# Side-chain chemistry at a minibinder interface with a DinB family protein

A largely helical site on a DinB family protein from Deinococcus mixes nonpolar side chains with charged and hydroxyl-bearing ones. A binder must cover the former while compensating the latter for the water it displaces.

Target sequence: MPEKNWSRIEPNARYSPQIGALVEMMNYARMTTLQAVEGLTVEQLDAVPAGFFNSIGMLLAHIAAVDRLYQHVSFDERPYEEAEPSVLGGLSMGKQGTPPPTGQSLERLLTELEVSRAATLEAFAAKDDAWLASSLTVPYFLTA

Starting 64-residue, three-helix binder: MSEELREFLDSLVEFVKENAKKGKYIKPSFYVLDILDEFELAFAAGNEDIDKEYFDELMETLFS

The predicted pose of the binder on its target:
Amino acid sequence: MPEKNWSRIEPNARYSPQIGALVEMMNYARMTTLQAVEGLTVEQLDAVPAGFFNSIGMLLAHIAAVDRLYQHVSFDERPYEEAEPSVLGGLSMGKQGTPPPTGQSLERLLTELEVSRAATLEAFAAKDDAWLASSLTVPYFLTA
Amino acid sequence: MSEELREFLDSLVEFVKENAKKGKYIKPSFYVLDILDEFELAFAAGNEDIDKEYFDELMETLFS
Repeated sequence: MPEKNWSRIEPNARYSPQIGALVEMMNYARMTTLQAVEGLTVEQLDAVPAGFFNSIGMLLAHIAAVDRLYQHVSFDERPYEEAEPSVLGGLSMGKQGTPPPTGQSLERLLTELEVSRAATLEAFAAKDDAWLASSLTVPYFLTA
Repeated sequence: MSEELREFLDSLVEFVKENAKKGKYIKPSFYVLDILDEFELAFAAGNEDIDKEYFDELMETLFS
């Protein structure tokens, strides 16, 4: 079976050129995530490493939440304020309000990552570089 | 830093220059931020392939 060379970003024929470059870079980053978290226990996922503000489990949940949010605002073109709590869970990483959940297994956290990312990648296949280059059609702002 | 990671970072920089820097809160910028979050996770898990301070400064410069 051919193995992809993750050290080089190449166009992906399923996608338009710039979306494909983005997807390949997203896939490279995900490879590093999966390698970094391999075998972590719940205690390790919940621990906040020295010098950081967030646990690894919190960061995993956040990344899944960002994919869900971007589906809501970018592909569905709905205002941020309409997002249900299930979309937003993990987005704030505990600094601004609702704490992220603890006690979750690596398997559950990775399942959430996989499901949310698969939806993003599927949605990308229906778009082109002109869409990618356009502004968001609804208000969205991460900071004031 | 490995040659592969440097080439990845060069590709990321070129993508940002081409697609994301035109408007800070356009569609590609959001997914670039998602990529940055995955690298933050790798740093938190003890990844030492790249100096975190160097990485953070590079990304800050691209989005400033």

All structures and binding outcomes here came from computation rather than experiment. Each candidate was compared with the incumbent, the best design so far, and its mutations were carried forward only if it improved on it.

## F to L at position 30 and L to F at position 58

Together, these mutations in helices 2 and 3 appeared to boost predicted binding and were retained. L30 kept the phenylalanine's packing on target Y70 and Y140 and added target L136, perhaps fitting that nonpolar patch better. Position 58 made no steady contact before or after. Neither mutation could be credited alone.

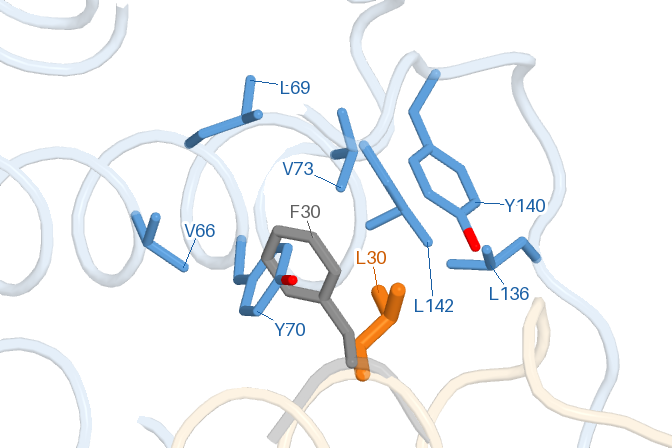
F to L at position 30 near target Y70, L136 and Y140, with the old side chain gray, the new orange and target residues blue. In every panel, a dashed line is a polar contact in that particular model; a bond that most other predictions lack is treated as absent in the text.

## F to L at position 15 and A to Q at position 42

With both mutations, the modelled complex formed more readily, giving a new incumbent in a shifted pose. In helix 1, L15 lost the phenylalanine's packing on target Q18, L22, M25 and L132. In helix 2, where alanine had only grazed the target, Q42 hydrogen-bonded to target T32, T33 and the A29 backbone. The amide plausibly outweighed the lost packing, although it was not tested alone.

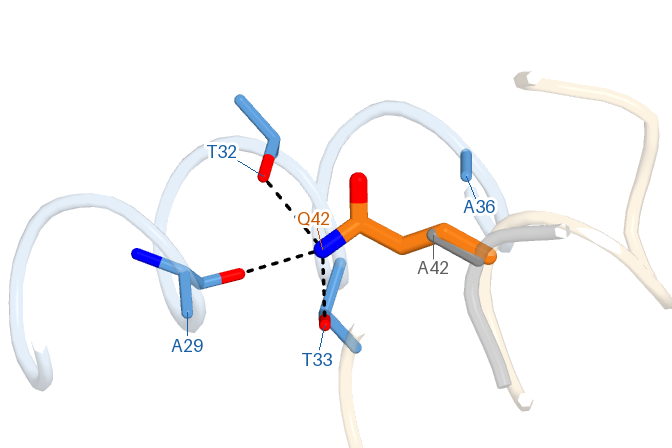
A to Q at position 42 near target A29, T32 and T33.

## L to F at position 62

This helix 3 mutation badly hurt predicted binding. The ring packed on target Q18, L22 and L132, which leucine had only brushed, but binder Q42 and Y54 lost hydrogen bonds to target T33 and E24. The added bulk may have disturbed the fit elsewhere.

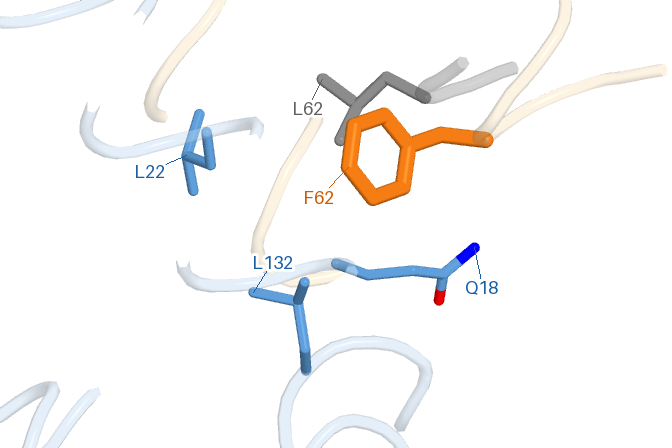
L to F at position 62 near target Q18, L22 and L132.

## T to R at position 61

Against the incumbent, arginine in helix 3 was predicted to bind more strongly, and it was kept. It preserved the backbone hydrogen bond to target Q18 and lost threonine's packing on target A21. These contacts did not explain the gain.

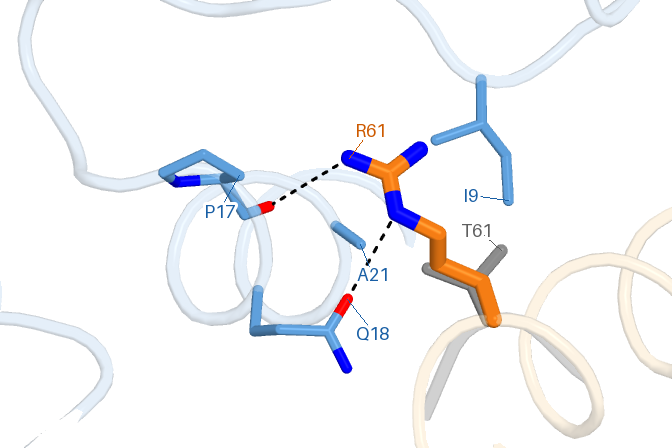
T to R at position 61 near target Q18 and A21.

## I to R at position 26

This helix 2 mutation appeared to compromise predicted binding severely. Isoleucine had packed on target L136 and V138, whereas arginine found no lasting partner. Those nonpolar loop residues presumably offered little to a charged side chain.

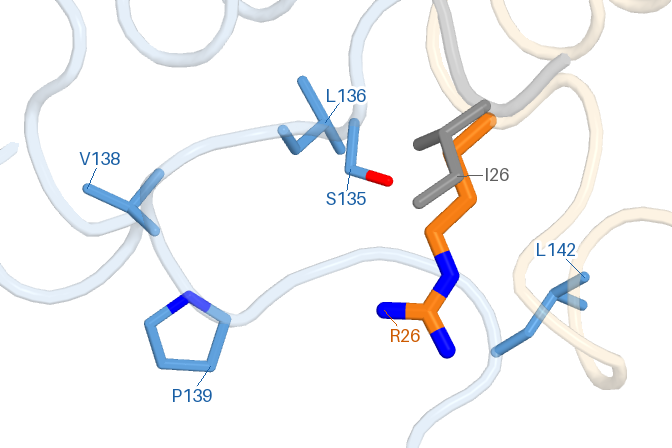
I to R at position 26 near target L136 and V138.

## Q to P at position 42 and D to G at position 51

With this pair, the modelled complex formed far less readily, and the pose moved. P42 still packed on target T32 and A36 but lacked glutamine's hydrogen bonds, and proline may have strained helix 2. In the following loop, G51 lost aspartate's salt bridge to target R8 and its backbone hydrogen bond to target Y28. Either loss could have been responsible.

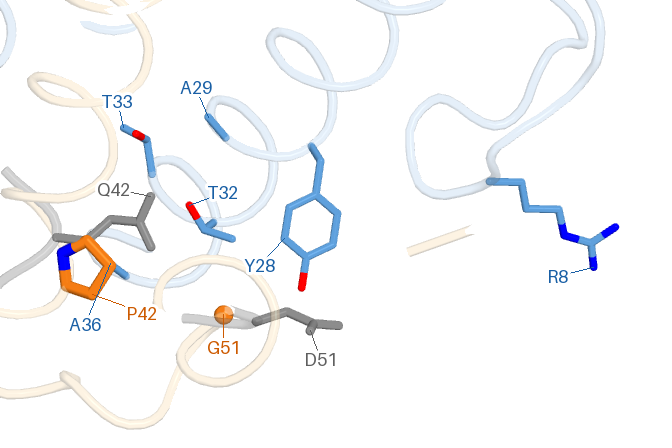
Q to P at position 42 and D to G at position 51 near target R8, Y28 and T32.

## A to T at position 20 and L to M at position 41

The combination greatly hurt predicted binding. In helix 1, T20 loosened alanine's packing on target L142. In helix 2, M41 kept target L59 but exchanged L60 and I63 for T33 and V37. Unbranched methionine may have fitted this nonpolar cluster less well, though the effects were not separated.

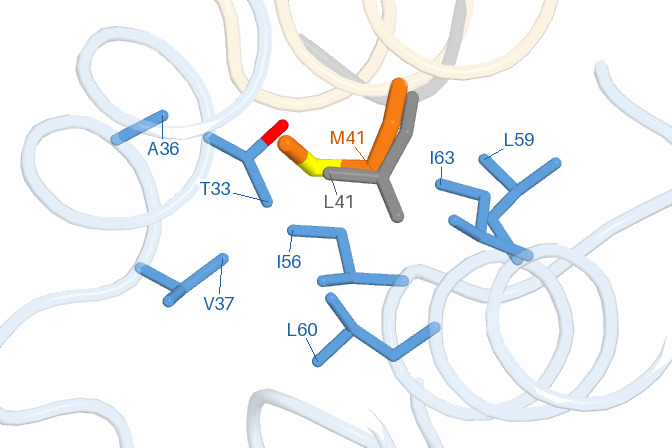
L to M at position 41 near target T33, V37, L59 and I63.

## A to I at position 45 and Y to V at position 54

This candidate's predicted binding was far weaker than the incumbent's. In helix 2, I45 added target V37 and I56 to alanine's contact with target A36. In helix 3, V54 kept target R8 and I9 but lost tyrosine's reach to target M25 and Y28. Crowding, lost coverage or both may have contributed.

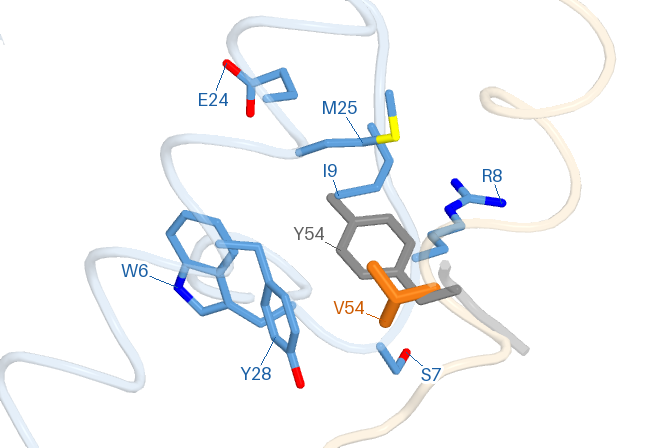
Y to V at position 54 near target R8, I9, M25 and Y28.

## Y to I at position 54

Isoleucine alone appeared to compromise predicted binding sharply. It kept target R8, I9 and Y28 and gained W6, but lost M25. As with valine, a shorter, branched side chain seemed a poor substitute for the broad ring.

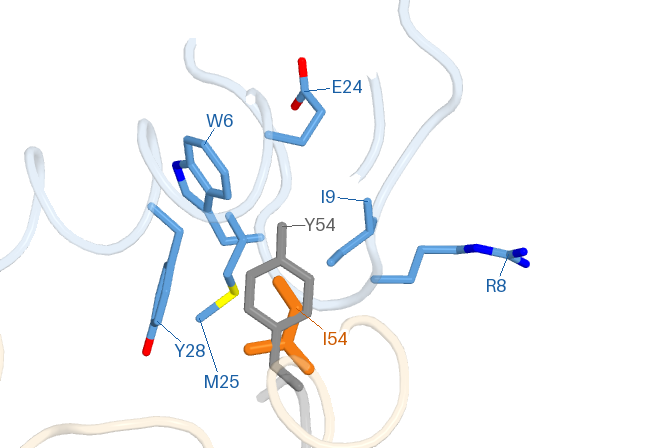
Y to I at position 54 near target W6, M25 and Y28.

## E to P at position 38

Upon this helix 2 mutation, the modelled complex formed far less readily, with no reliable pose. Glutamate had made salt bridges to target R30 and R117 and a hydrogen bond to target T33. Proline could supply none of these and probably also distorted the helix.

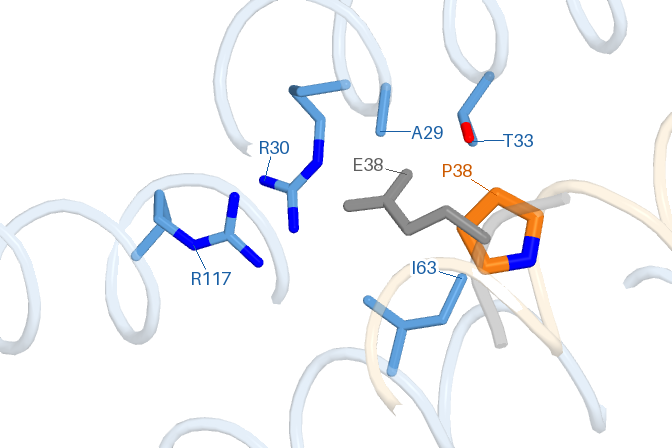
E to P at position 38 near target R30, T33 and R117.

## I to L at position 26 and A to F at position 45

These helix 2 mutations hurt predicted binding greatly. L26 only skimmed the target loop where isoleucine had packed, suggesting that shape mattered as well as hydrophobicity. F45 left target A36 for I56, perhaps lacking room in alanine's place. Their separate costs remained unknown.

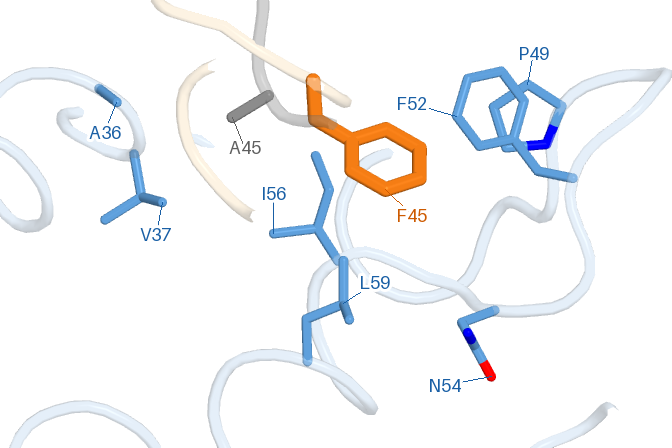
A to F at position 45 near target A36 and I56.

## Y to K at position 31 and D to N at position 34

Relative to the incumbent, this helix 2 pair gave much weaker predicted binding and a displaced pose. K31 kept tyrosine's packing partners and formed a salt bridge with target D67, but lost the hydrogen bond to target S74 and approached the positive target R117. N34 hydrogen-bonded to the target I63 backbone, escaping aspartate's like-charge proximity to D67 but forfeiting its salt bridge to R117. The new charge arrangement may have been poorer overall.

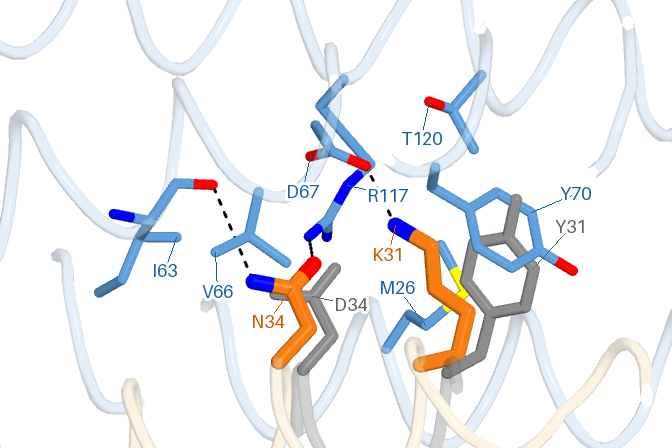
Y to K at position 31 and D to N at position 34 near target D67, Y70 and R117.

## Y to F at position 31 and L to K at position 41

Together, these mutations appeared to compromise predicted binding severely, leaving the pose uncertain. Phenylalanine lacked the hydroxyl that had bonded to target S74, while lysine put a charge where leucine had met target L59, L60 and I63. Both were plausible liabilities.

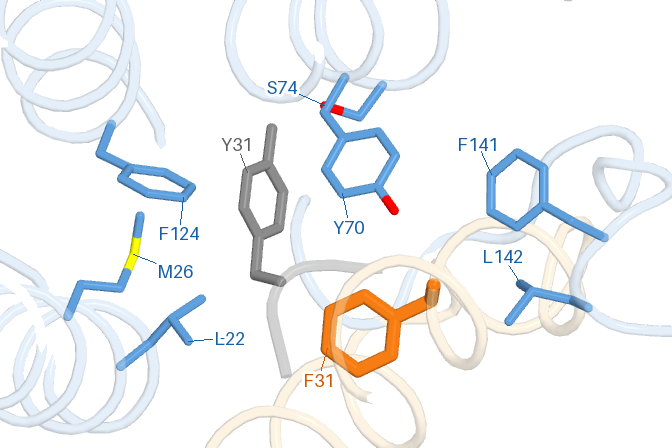
Y to F at position 31, overlaid on the incumbent's pose, near target Y70, S74 and F124.

## L to V at position 41

With valine alone, the modelled complex formed much less readily. V41 kept target L59 and L60 but lost I63, and neighbouring binder Q42 lost hydrogen bonds. Methionine had also missed I63, suggesting that this cluster required leucine's particular shape.

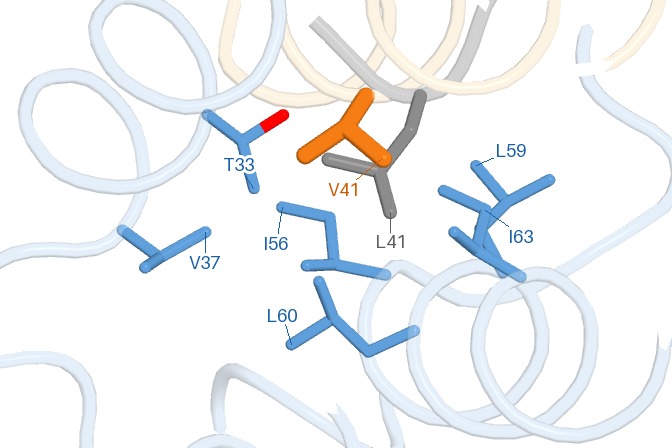
L to V at position 41 near target L59, L60 and I63.

## K to N at position 24 and A to K at position 45

This helix 2 pair badly hurt predicted binding and shifted the pose. N24 traded lysine's packing on target A133 for a hydrogen bond to target S135. K45 extended beyond target A36 to L40 and I56, possibly at the cost of placing bulk and charge among nonpolar residues. Neither mutation was isolated.

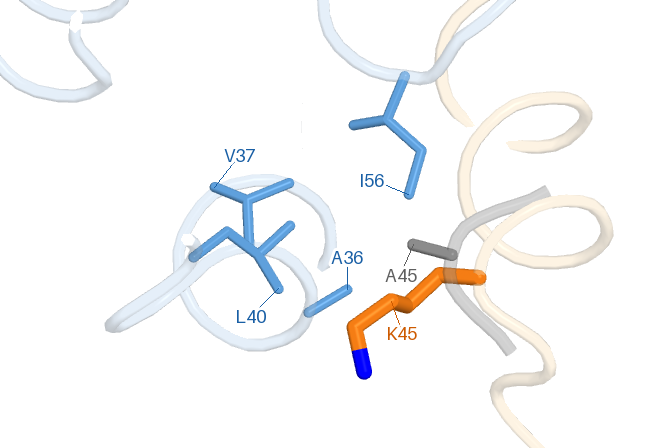
A to K at position 45 near target A36, L40 and I56.

## E to L at position 38 and Y to F at position 54

Predicted binding was far weaker than the incumbent's, and no dependable pose emerged. Leucine suits helices, but like proline it could not pair with target R30 and R117. Lost charge was a likely cause, although removing the Y54 hydroxyl may have contributed.

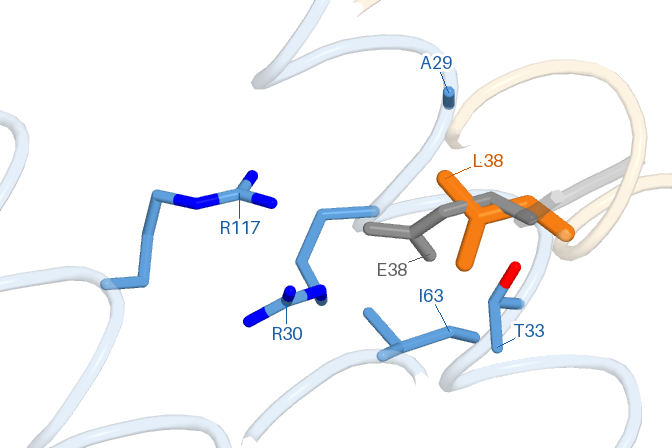
E to L at position 38 near target R30 and R117.

## L to F at position 30 and Y to F at position 31

The adjacent phenylalanines appeared to compromise predicted binding severely, and the binder could not be placed with confidence. L30 had packed on target Y70, F141 and L142, and Y31 had hydrogen-bonded to target S74. Because the starting design had accommodated F30, suspicion fell on the missing hydroxyl, though the surrounding sequence had since changed.

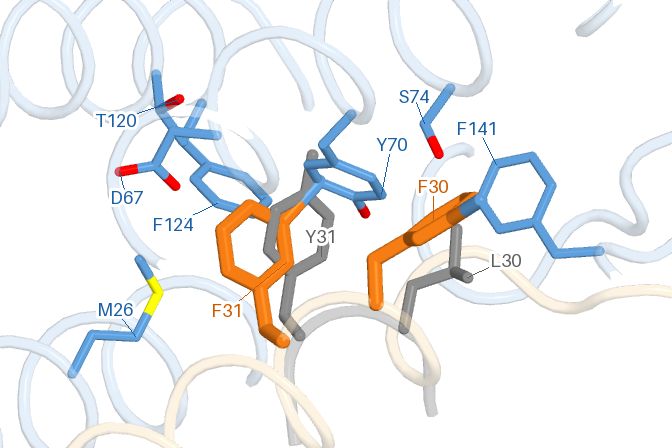
L to F at position 30 and Y to F at position 31 near target Y70, S74 and F141.

## A to Y at position 45

Upon this single mutation, the modelled complex formed far less readily. Tyrosine, like phenylalanine, left target A36 for I56, while binder D37 lost its packing on target I63. Every larger residue tried here had accompanied a decline, suggesting limited room.

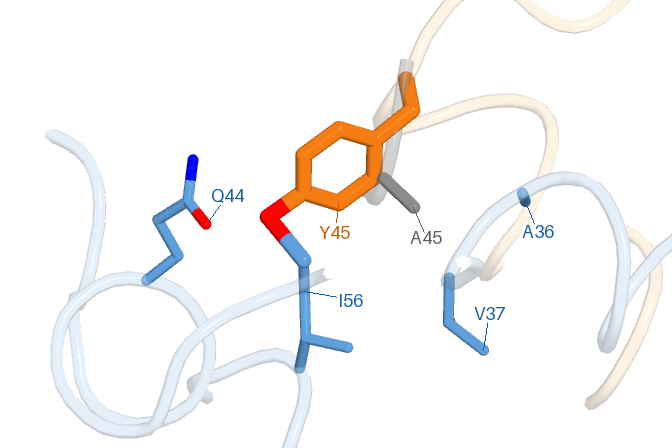
A to Y at position 45 near target A36 and I56.

## Y to I at position 31 and E to L at position 57

The two mutations greatly hurt predicted binding and altered the pose. I31 kept target L22, M26 and Y70 but lost F124 and the S74 hydrogen bond. In helix 3, L57 lost glutamate's packing on target I9. Every replacement of Y31 had removed its hydroxyl, but always alongside another mutation, so its importance remained an inference.

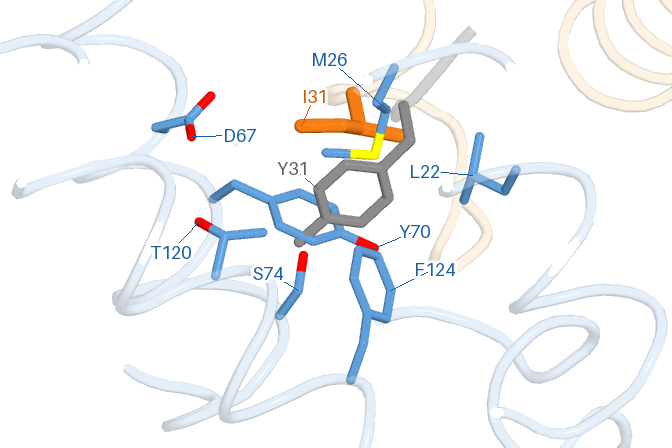
Y to I at position 31 near target Y70, S74 and F124.

## What the predictions favor

The best design carried L15, L30, Q42, F58 and R61. Its predicted binding far surpassed that of the start, and its interface was modelled with confidence.

Final sequence: MSEELREFLDSLVELVKENAKKGKYIKPSLYVLDILDEFELQFAAGNEDIDKEYFDEFMERLFS

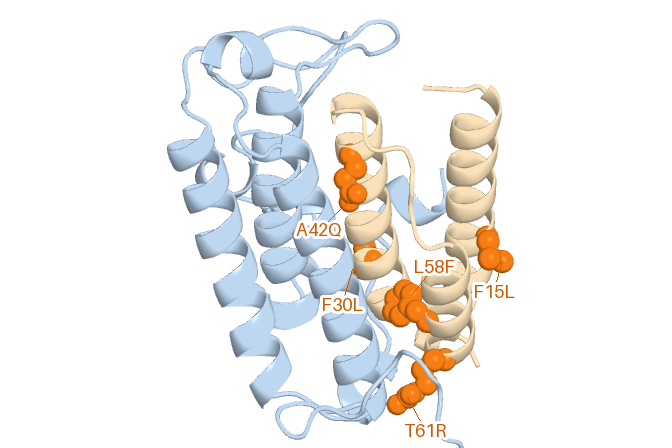
The final complex, with the target pale blue, the binder pale orange and side chains differing from the start as orange spheres.

The predictions favored an interface carried mainly by binder helix 2. Its preferred nonpolar residues were isoleucine at 26 against target L136 and V138, leucine at 41 against target L59, L60 and I63, and a small alanine at 45. Among polar groups, glutamate at 38 suited target R30 and R117, and glutamine at 42 suited target T32 and T33. Paired mutations also supported, less directly, leucine at 30, tyrosine at 31 and aspartates at 34 and 51.

In helix 3, the models favored tyrosine at 54 across target I9, M25 and Y28, and arginine at 61, while F58 came to pack on target A21, L22 and M25. They argued against proline within helix 2, positive charge at 26 or 41, shorter side chains at 41 or 54, and added bulk at 45 or 62, even when that bulk brought new contacts.